Designing a minibinder against a phage glutaredoxin domain

A helical glutamine, flanked by positively charged side chains and a hydrophobic patch, marks the site considered here. The target is a glutaredoxin domain-containing protein from Caudoviricetes, and the binder is a helical minibinder of 94 residues. Every structure and binding effect described here is computed rather than measured.

Target sequence: MVKVYSKYNCKNCKQVKRLLKFSEIDYVEINVEDNEEAFKYVKEELGFSNLPVIVAQDVEPFEFNSIKVNEFVKSHAHG

Starting binder: QSSRERFERLRRLFEKAERAVDRAGVSQDEADDVFEDLGFEVLRAPLSLEEKAELFDFMGRRIARRYASPREFAENMFAFFVLARQVERELAAQ

A model of the two together, with the target as the first chain:
Amino acid sequence: MVKVYSKYNCKNCKQVKRLLKFSEIDYVEINVEDNEEAFKYVKEELGFSNLPVIVAQDVEPFEFNSIKVNEFVKSHAHG
Amino acid sequence: QSSRERFERLRRLFEKAERAVDRAGVSQDEADDVFEDLGFEVLRAPLSLEEKAELFDFMGRRIARRYASPREFAENMFAFFVLARQVERELAAQ
Repeated sequence: MVKVYSKYNCKNCKQVKRLLKFSEIDYVEINVEDNEEAFKYVKEELGFSNLPVIVAQDVEPFEFNSIKVNEFVKSHAHG
Repeated sequence: QSSRERFERLRRLFEKAERAVDRAGVSQDEADDVFEDLGFEVLRAPLSLEEKAELFDFMGRRIARRYASPREFAENMFAFFVLARQVERELAAQ
């Protein structure tokens, strides 16, 4: 299961979600502004402050980085 | 009808979208959404990889004019670049 941690008015979050949808990568969006536990998880446990944050089974969680997003999409869209 | 007719229709659709966003005075983010959606439309269209690459090059050159720098363009339209790179990769693999 792919989780995308997001916030309101987040351009990178919107673009990442569009890429995942187009690549037919199923994901669940978790808005950290609506979920205190999610906010704490991202900020305190993962140590990230740049959204979106992607959490998936076979990769290290990562905060927004266009190169990492591209590699994630490439590896999950084509196997 | 033909792949080239579909190509020309999409190119004109992009030009129409350019005029529409300018006329409506929408925010840069809203304009970027429109152009990104057209990128996905091009990728899904029944066109050759060469035609898709040509459209992405055409669109990219025109969208770039809306940014003060290439860096701002790349940061704000990174999804567009991902799609363009996917077409180039597939074309190279032919």

That glutamine is target Gln15, and it hydrogen-bonds to the backbone of binder Asn76, Phe78 and Ala79, where helix 4 gives way to helix 5. Acidic residues on binder helix 2 pair with target Lys11, Lys14 and Arg18, while binder Phe40 lies against target Arg18, Leu19 and Phe22. Each variant is built on, and compared with, the best design so far, called the working design.

Variant 1. Introducing Asn76→His/Ala79→Trp into the binder lowers its predicted affinity. Beforehand, binder Asn76 hydrogen-bonds to target Lys11, and Ala79 fits against target Gln15 and Leu19. The variant cannot be placed reliably on the target. Tryptophan may be too bulky for a space that holds a methyl group, but the two mutations are not separated.

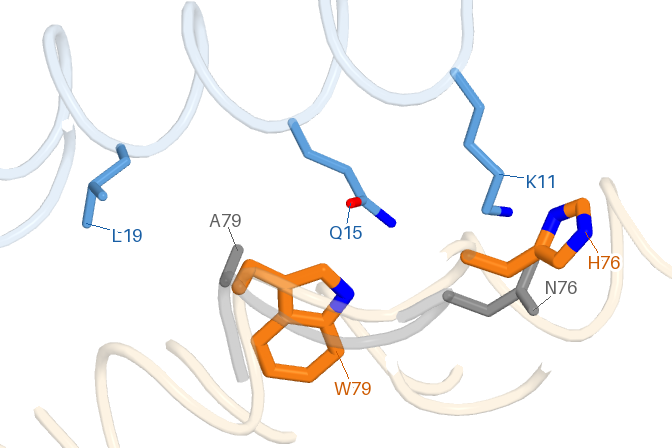
Binder Asn76→His/Ala79→Trp, with old side chains in gray, new ones in orange, and target Lys11, Gln15 and Leu19 in blue. Only one of the repeated predictions is pictured each time, with dashes for its possible hydrogen bonds; the text goes by what most predictions agree on, which may be fewer bonds.

Variant 2. In the modelled complex, Leu43→Arg is an affinity-enhancing change. On binder helix 2, arginine rests against target Phe22 as leucine did, and its long, cationic side chain is a reasonable partner for an aromatic ring. Elsewhere, binder Leu83 gains contact with target Leu19, while binder Glu36 loses its salt bridge to target Arg18. The source of the gain is unclear, and Arg43 is carried forward.

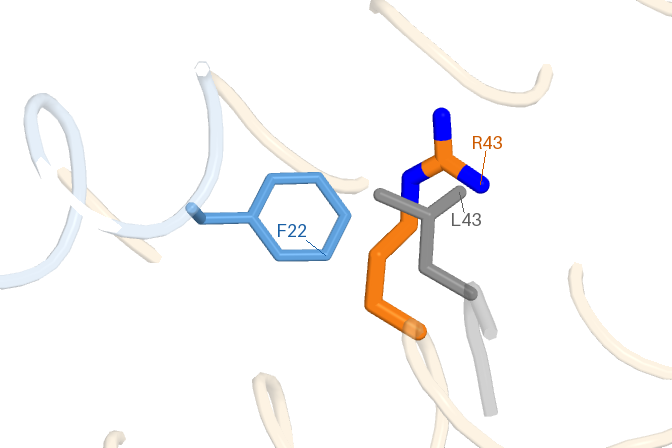
Binder Leu43→Arg beside target Phe22.

Variant 3. With Asn76→Leu/Ala79→Gly, the binder is predicted to bind far more loosely than the working design. No dependable arrangement of the complex emerges. Leucine cannot make the side-chain hydrogen bond from binder Asn76 to target Lys11. Glycine removes the methyl group facing target Gln15 and Leu19, and may also destabilize helix 5.

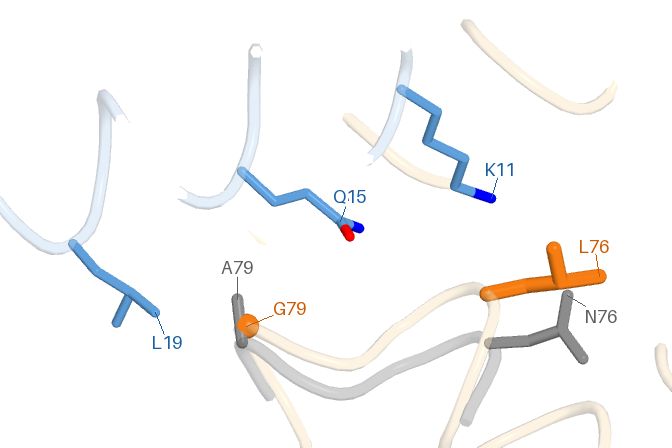
Binder Asn76→Leu/Ala79→Gly near target Lys11, Gln15 and Leu19.

Variant 4. After Phe78→Arg/Ala79→Met, computed binding is much worse than that of the working design. Binder Phe78 occupies a largely nonpolar pocket formed by target Asn12, Gln15, Val16, Leu19, Phe64 and Ser66. The variant's position is uncertain, but burying a charge there is probably costly, and methionine may crowd the space next door.

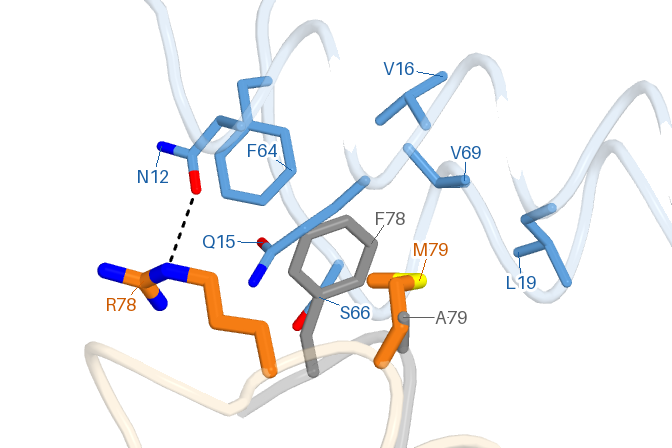
Binder Phe78→Arg/Ala79→Met with target residues including Gln15, Val16, Leu19 and Phe64.

Variant 5. For Phe78→Gln/Arg85→Ser, predicted affinity is far lower, and again the complex has no trustworthy model. Binder Arg85 only grazes target Asn70 beforehand, so the likelier cause is the replacement of the ring in the pocket by a polar amide.

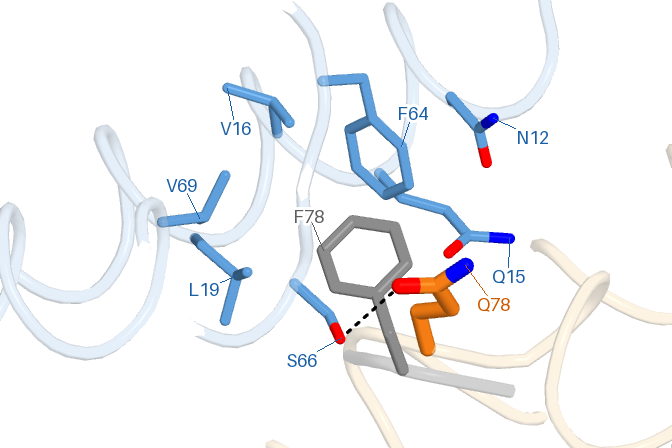
Binder Phe78→Gln with target residues including Asn12, Val16, Phe64 and Ser66.

Variant 6. Introducing Phe78→Gly/Ala79→Ser is expected to lower binding. Binder Gly78 retains just a faint touch on target Phe64 and Ser66. Binder Ser79 hydrogen-bonds to target Gln15 and stays against Leu19, which apparently does not make up for the emptied pocket.

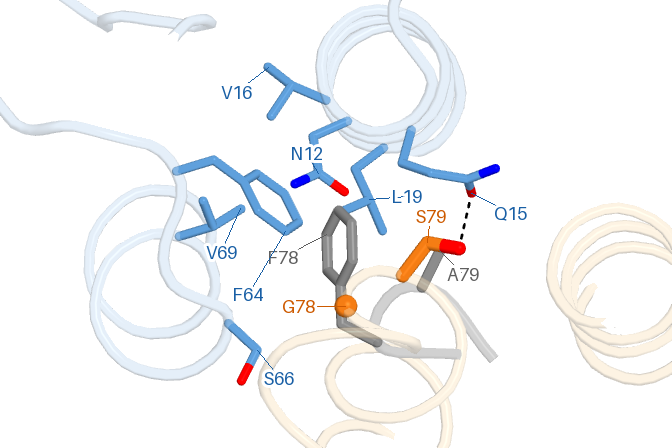
Binder Phe78→Gly/Ala79→Ser with target residues including Gln15, Leu19, Phe64 and Ser66.

Variant 7. Putting Glu36→Leu/Leu83→Val into the binder raises its predicted affinity. Binder Glu36 lies against target Gln15, whereas Leu36 meets target Arg18, whose aliphatic stem can suit a nonpolar neighbor. Binder Val83 gives up most of leucine's contact with target Leu19 and Phe22. Among other shifts, binder Asp33 gains a salt bridge to target Arg18, and binder Arg44 a hydrogen bond to the backbone of target Phe22. Neither mutation can be credited alone, and both are kept.

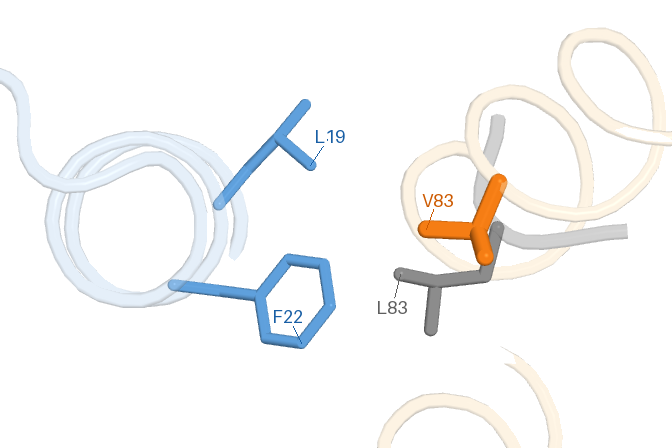
Binder Leu83→Val beside target Leu19 and Phe22.

Variant 8. In the computed complex, Phe78→Ile/Val83→Trp is a strongly affinity-reducing change. Isoleucine replaces the flat ring in the pocket with a branched chain, and tryptophan adds great bulk where binder Val83 only brushes target Leu19. Either could spoil the fit, and there is no reliable structure to tell which.

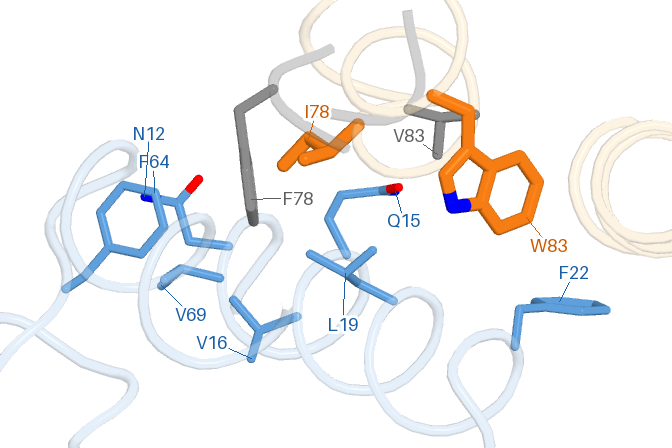
Binder Phe78→Ile/Val83→Trp with target residues including Val16, Leu19, Phe22 and Phe64.

Variant 9. The pair Asp33→Glu/Phe40→Tyr yields a binder predicted to be looser than the working design. Binder Glu33 preserves the salt bridges to target Lys14 and Arg18. Binder Tyr40 stays against target Arg18 and Phe22 but loses Leu19, perhaps because its hydroxyl suits that nonpolar spot poorly. Binder Leu36 also parts from target Arg18, and binder Arg44 loses its hydrogen bond.

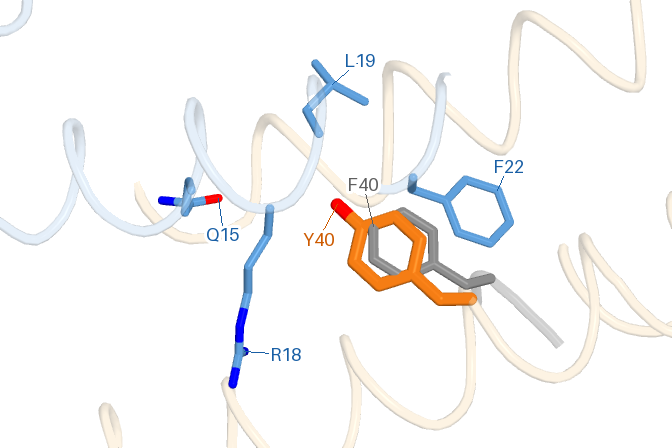
Binder Phe40→Tyr near target Gln15, Arg18, Leu19 and Phe22.

Variant 10. Following Phe40→Ile/Arg44→Lys, modelled binding is far worse. The binder shifts: its Ile40 meets target Lys21 and Phe22, leaving Arg18 and Leu19, and its Lys44 trades arginine's hold on target Phe22 for a slight touch on Glu24. Binder Asp29 and Asp32 lose their salt bridges to target Lys11, with Asp29 turning to target Lys14 and Arg18. The original pair seems to help hold helix 2 in register.

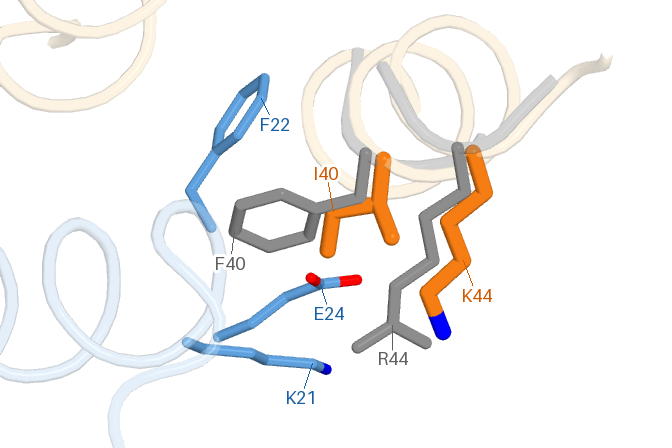
Binder Phe40→Ile/Arg44→Lys near target Lys21, Phe22 and Glu24, with the old binder laid onto the new pose.

Variant 11. For Asn76→Asp/Val83→Leu, predicted affinity is higher than the working design's. Binder Asp76 turns a hydrogen bond with target Lys11 into a salt bridge, and the restored Leu83 reaches target Leu19 and Phe22 again. Binder Leu36 gains contact with target Gln15, although the bonds that binder Asp33 and Arg44 acquired in variant 7 are lost. Charge pairing and fuller hydrophobic contact may both contribute, and both mutations are kept.

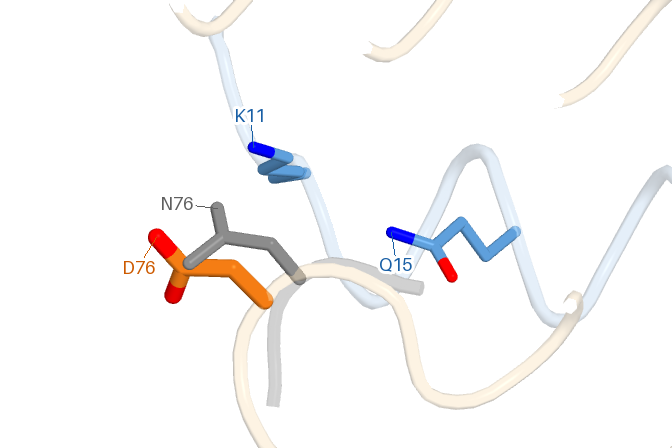
Binder Asn76→Asp beside target Lys11 and Gln15.

Variant 12. Introducing Arg43→Met/Phe78→Val is expected to raise binding. Binder Met43 maintains the contact with target Phe22, so that contact needs no charge. Binder Val78 gives up target Asn12, Val16 and Leu19, keeps Gln15, Phe64 and Ser66, and adds Val69. Binder Phe81 and Val82 now reach target Asn70 and Val73, respectively, while binder Phe40 and Ala79 leave target Leu19. A smaller nonpolar residue may let helix 5 settle closer to the target's last helix. The pair joins the working design.

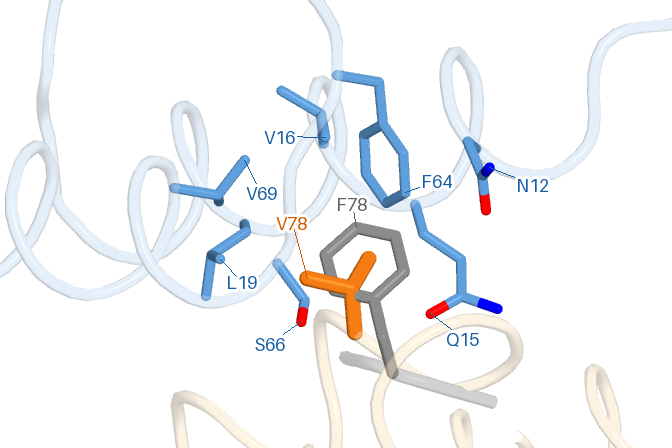
Binder Phe78→Val with target residues including Gln15, Phe64, Ser66 and Val69.

Variant 13. Bringing Asp29→Gly/Ala79→Ile into the binder sharply lowers its predicted affinity. Glycine removes the salt bridge from binder Asp29 to target Lys11, and isoleucine adds bulk where alanine sits close against target Gln15. The binder cannot be positioned with confidence, and either mutation could be responsible.

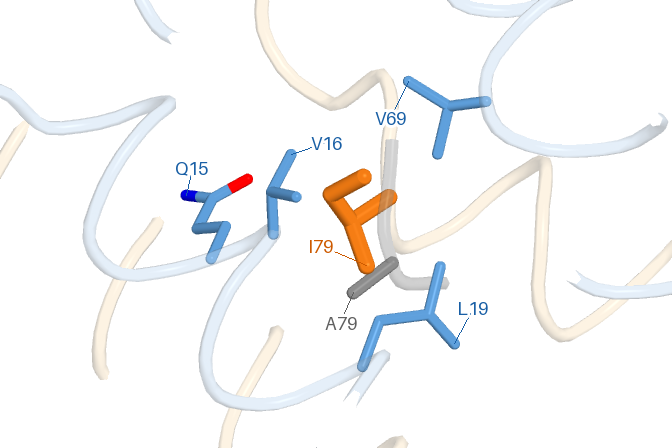
Binder Ala79→Ile near target Gln15, Val16, Leu19 and Val69.

Variant 14. For the modelled complex, Ala74→Arg/Asp76→His is an affinity-enhancing change. On binder helix 4, Arg74 skims target Ser66, as alanine did, and also Ile67. Binder Asp76 by now bonds to target Lys11 and Gln15 only through its backbone, and His76 does the same. These contacts do not explain the gain. Both mutations are kept, and the tolerance of histidine points toward Trp79 as the trouble in variant 1, although the background differs.

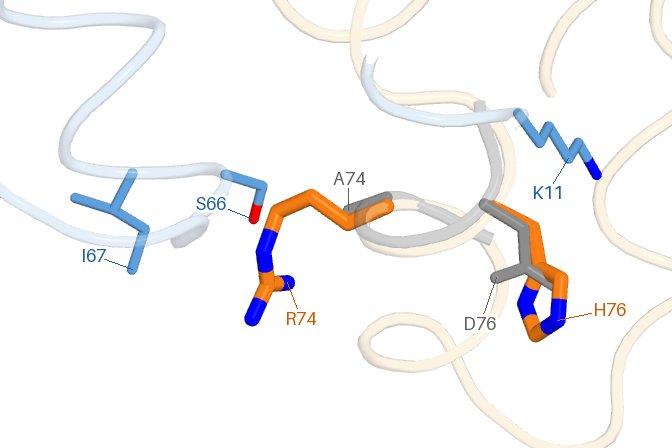
Binder Ala74→Arg/Asp76→His near target Lys11, Ser66 and Ile67.

Variant 15. With Phe40→Tyr/Leu83→His, the binder is predicted to hold the target more loosely. Both positions keep their partners, and binder Tyr40 adds a hydrogen bond to the backbone of target Leu19. However, binder Arg44 comes near the like-charged target Arg18, and binder Ala79 loses its packing against target Gln15. Repulsion, or polar groups on a hydrophobic patch, may outweigh the new bond.

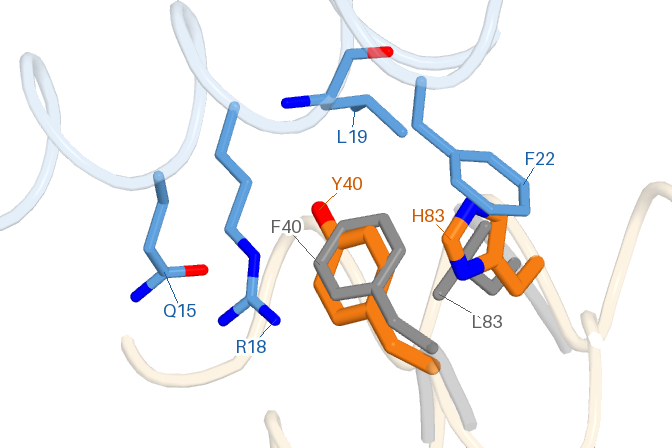
Binder Phe40→Tyr/Leu83→His near target Gln15, Arg18, Leu19 and Phe22.

Variant 16. After Leu83→Ile/Arg89→Trp, computed binding is far worse than that of the working design. Binder Ile83 keeps target Phe22 but loses Leu19. Binder Trp89 still lies against target Lys74 but lacks arginine's hydrogen bond to target Asn70, which binder Arg85 also leaves. Helix 5 seems to lose its grip, despite new bonds from binder Asp33 and Tyr67 to target Arg18 and Lys11, respectively.

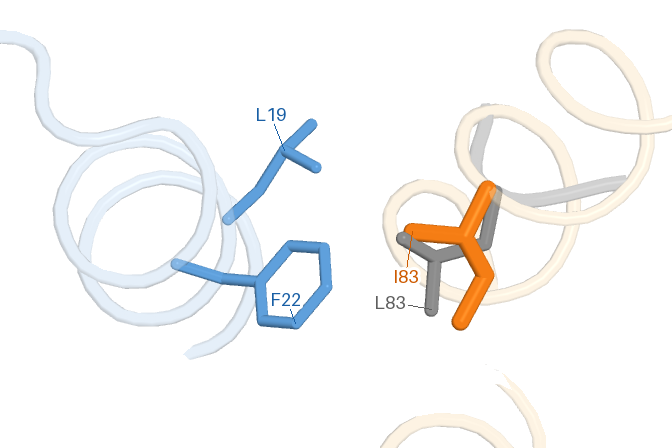
Binder Leu83→Ile beside target Leu19 and Phe22.

The best design overall is variant 14, which has a confidently modelled interface and is predicted to bind far better than the starting binder. Its net mutations are Glu36→Leu/Leu43→Met/Ala74→Arg/Asn76→His/Phe78→Val.

Final binder: QSSRERFERLRRLFEKAERAVDRAGVSQDEADDVFLDLGFEVMRAPLSLEEKAELFDFMGRRIARRYASPREFREHMVAFFVLARQVERELAAQ

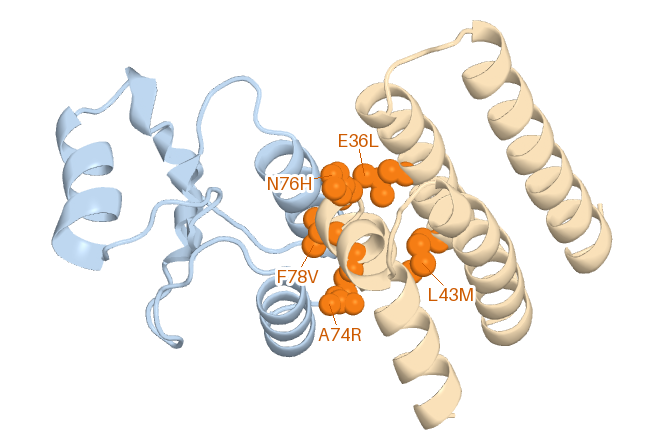
The final complex, with the target in pale blue, the binder in pale orange, and side chains that differ from the start as orange spheres.

On binder helix 2, the predictions favor a design with aspartates at 29, 32, 33 and 37 facing target Lys11, Lys14 and Arg18, and with leucine at 36. Binder Phe40, a long side chain at 43 and Arg44 gather around target Phe22.

On helices 4 and 5, the favored binder offers its backbone at 76, 78 and 79 to target Gln15. Position 76 accepts several polar residues, with histidine doing well alongside Arg74. Position 78 suits valine or phenylalanine, and 79 is best left as alanine. Binder Val82 and Leu83 cover target Leu19, while binder Arg89 hydrogen-bonds to target Asn70.

The predictions disfavor variants with arginine, glutamine, glycine or isoleucine at binder position 78, any tested replacement of Ala79 or Phe40, and tryptophan, histidine or isoleucine at 83. Each of these comes paired with another mutation, so the case against any one of them remains an inference.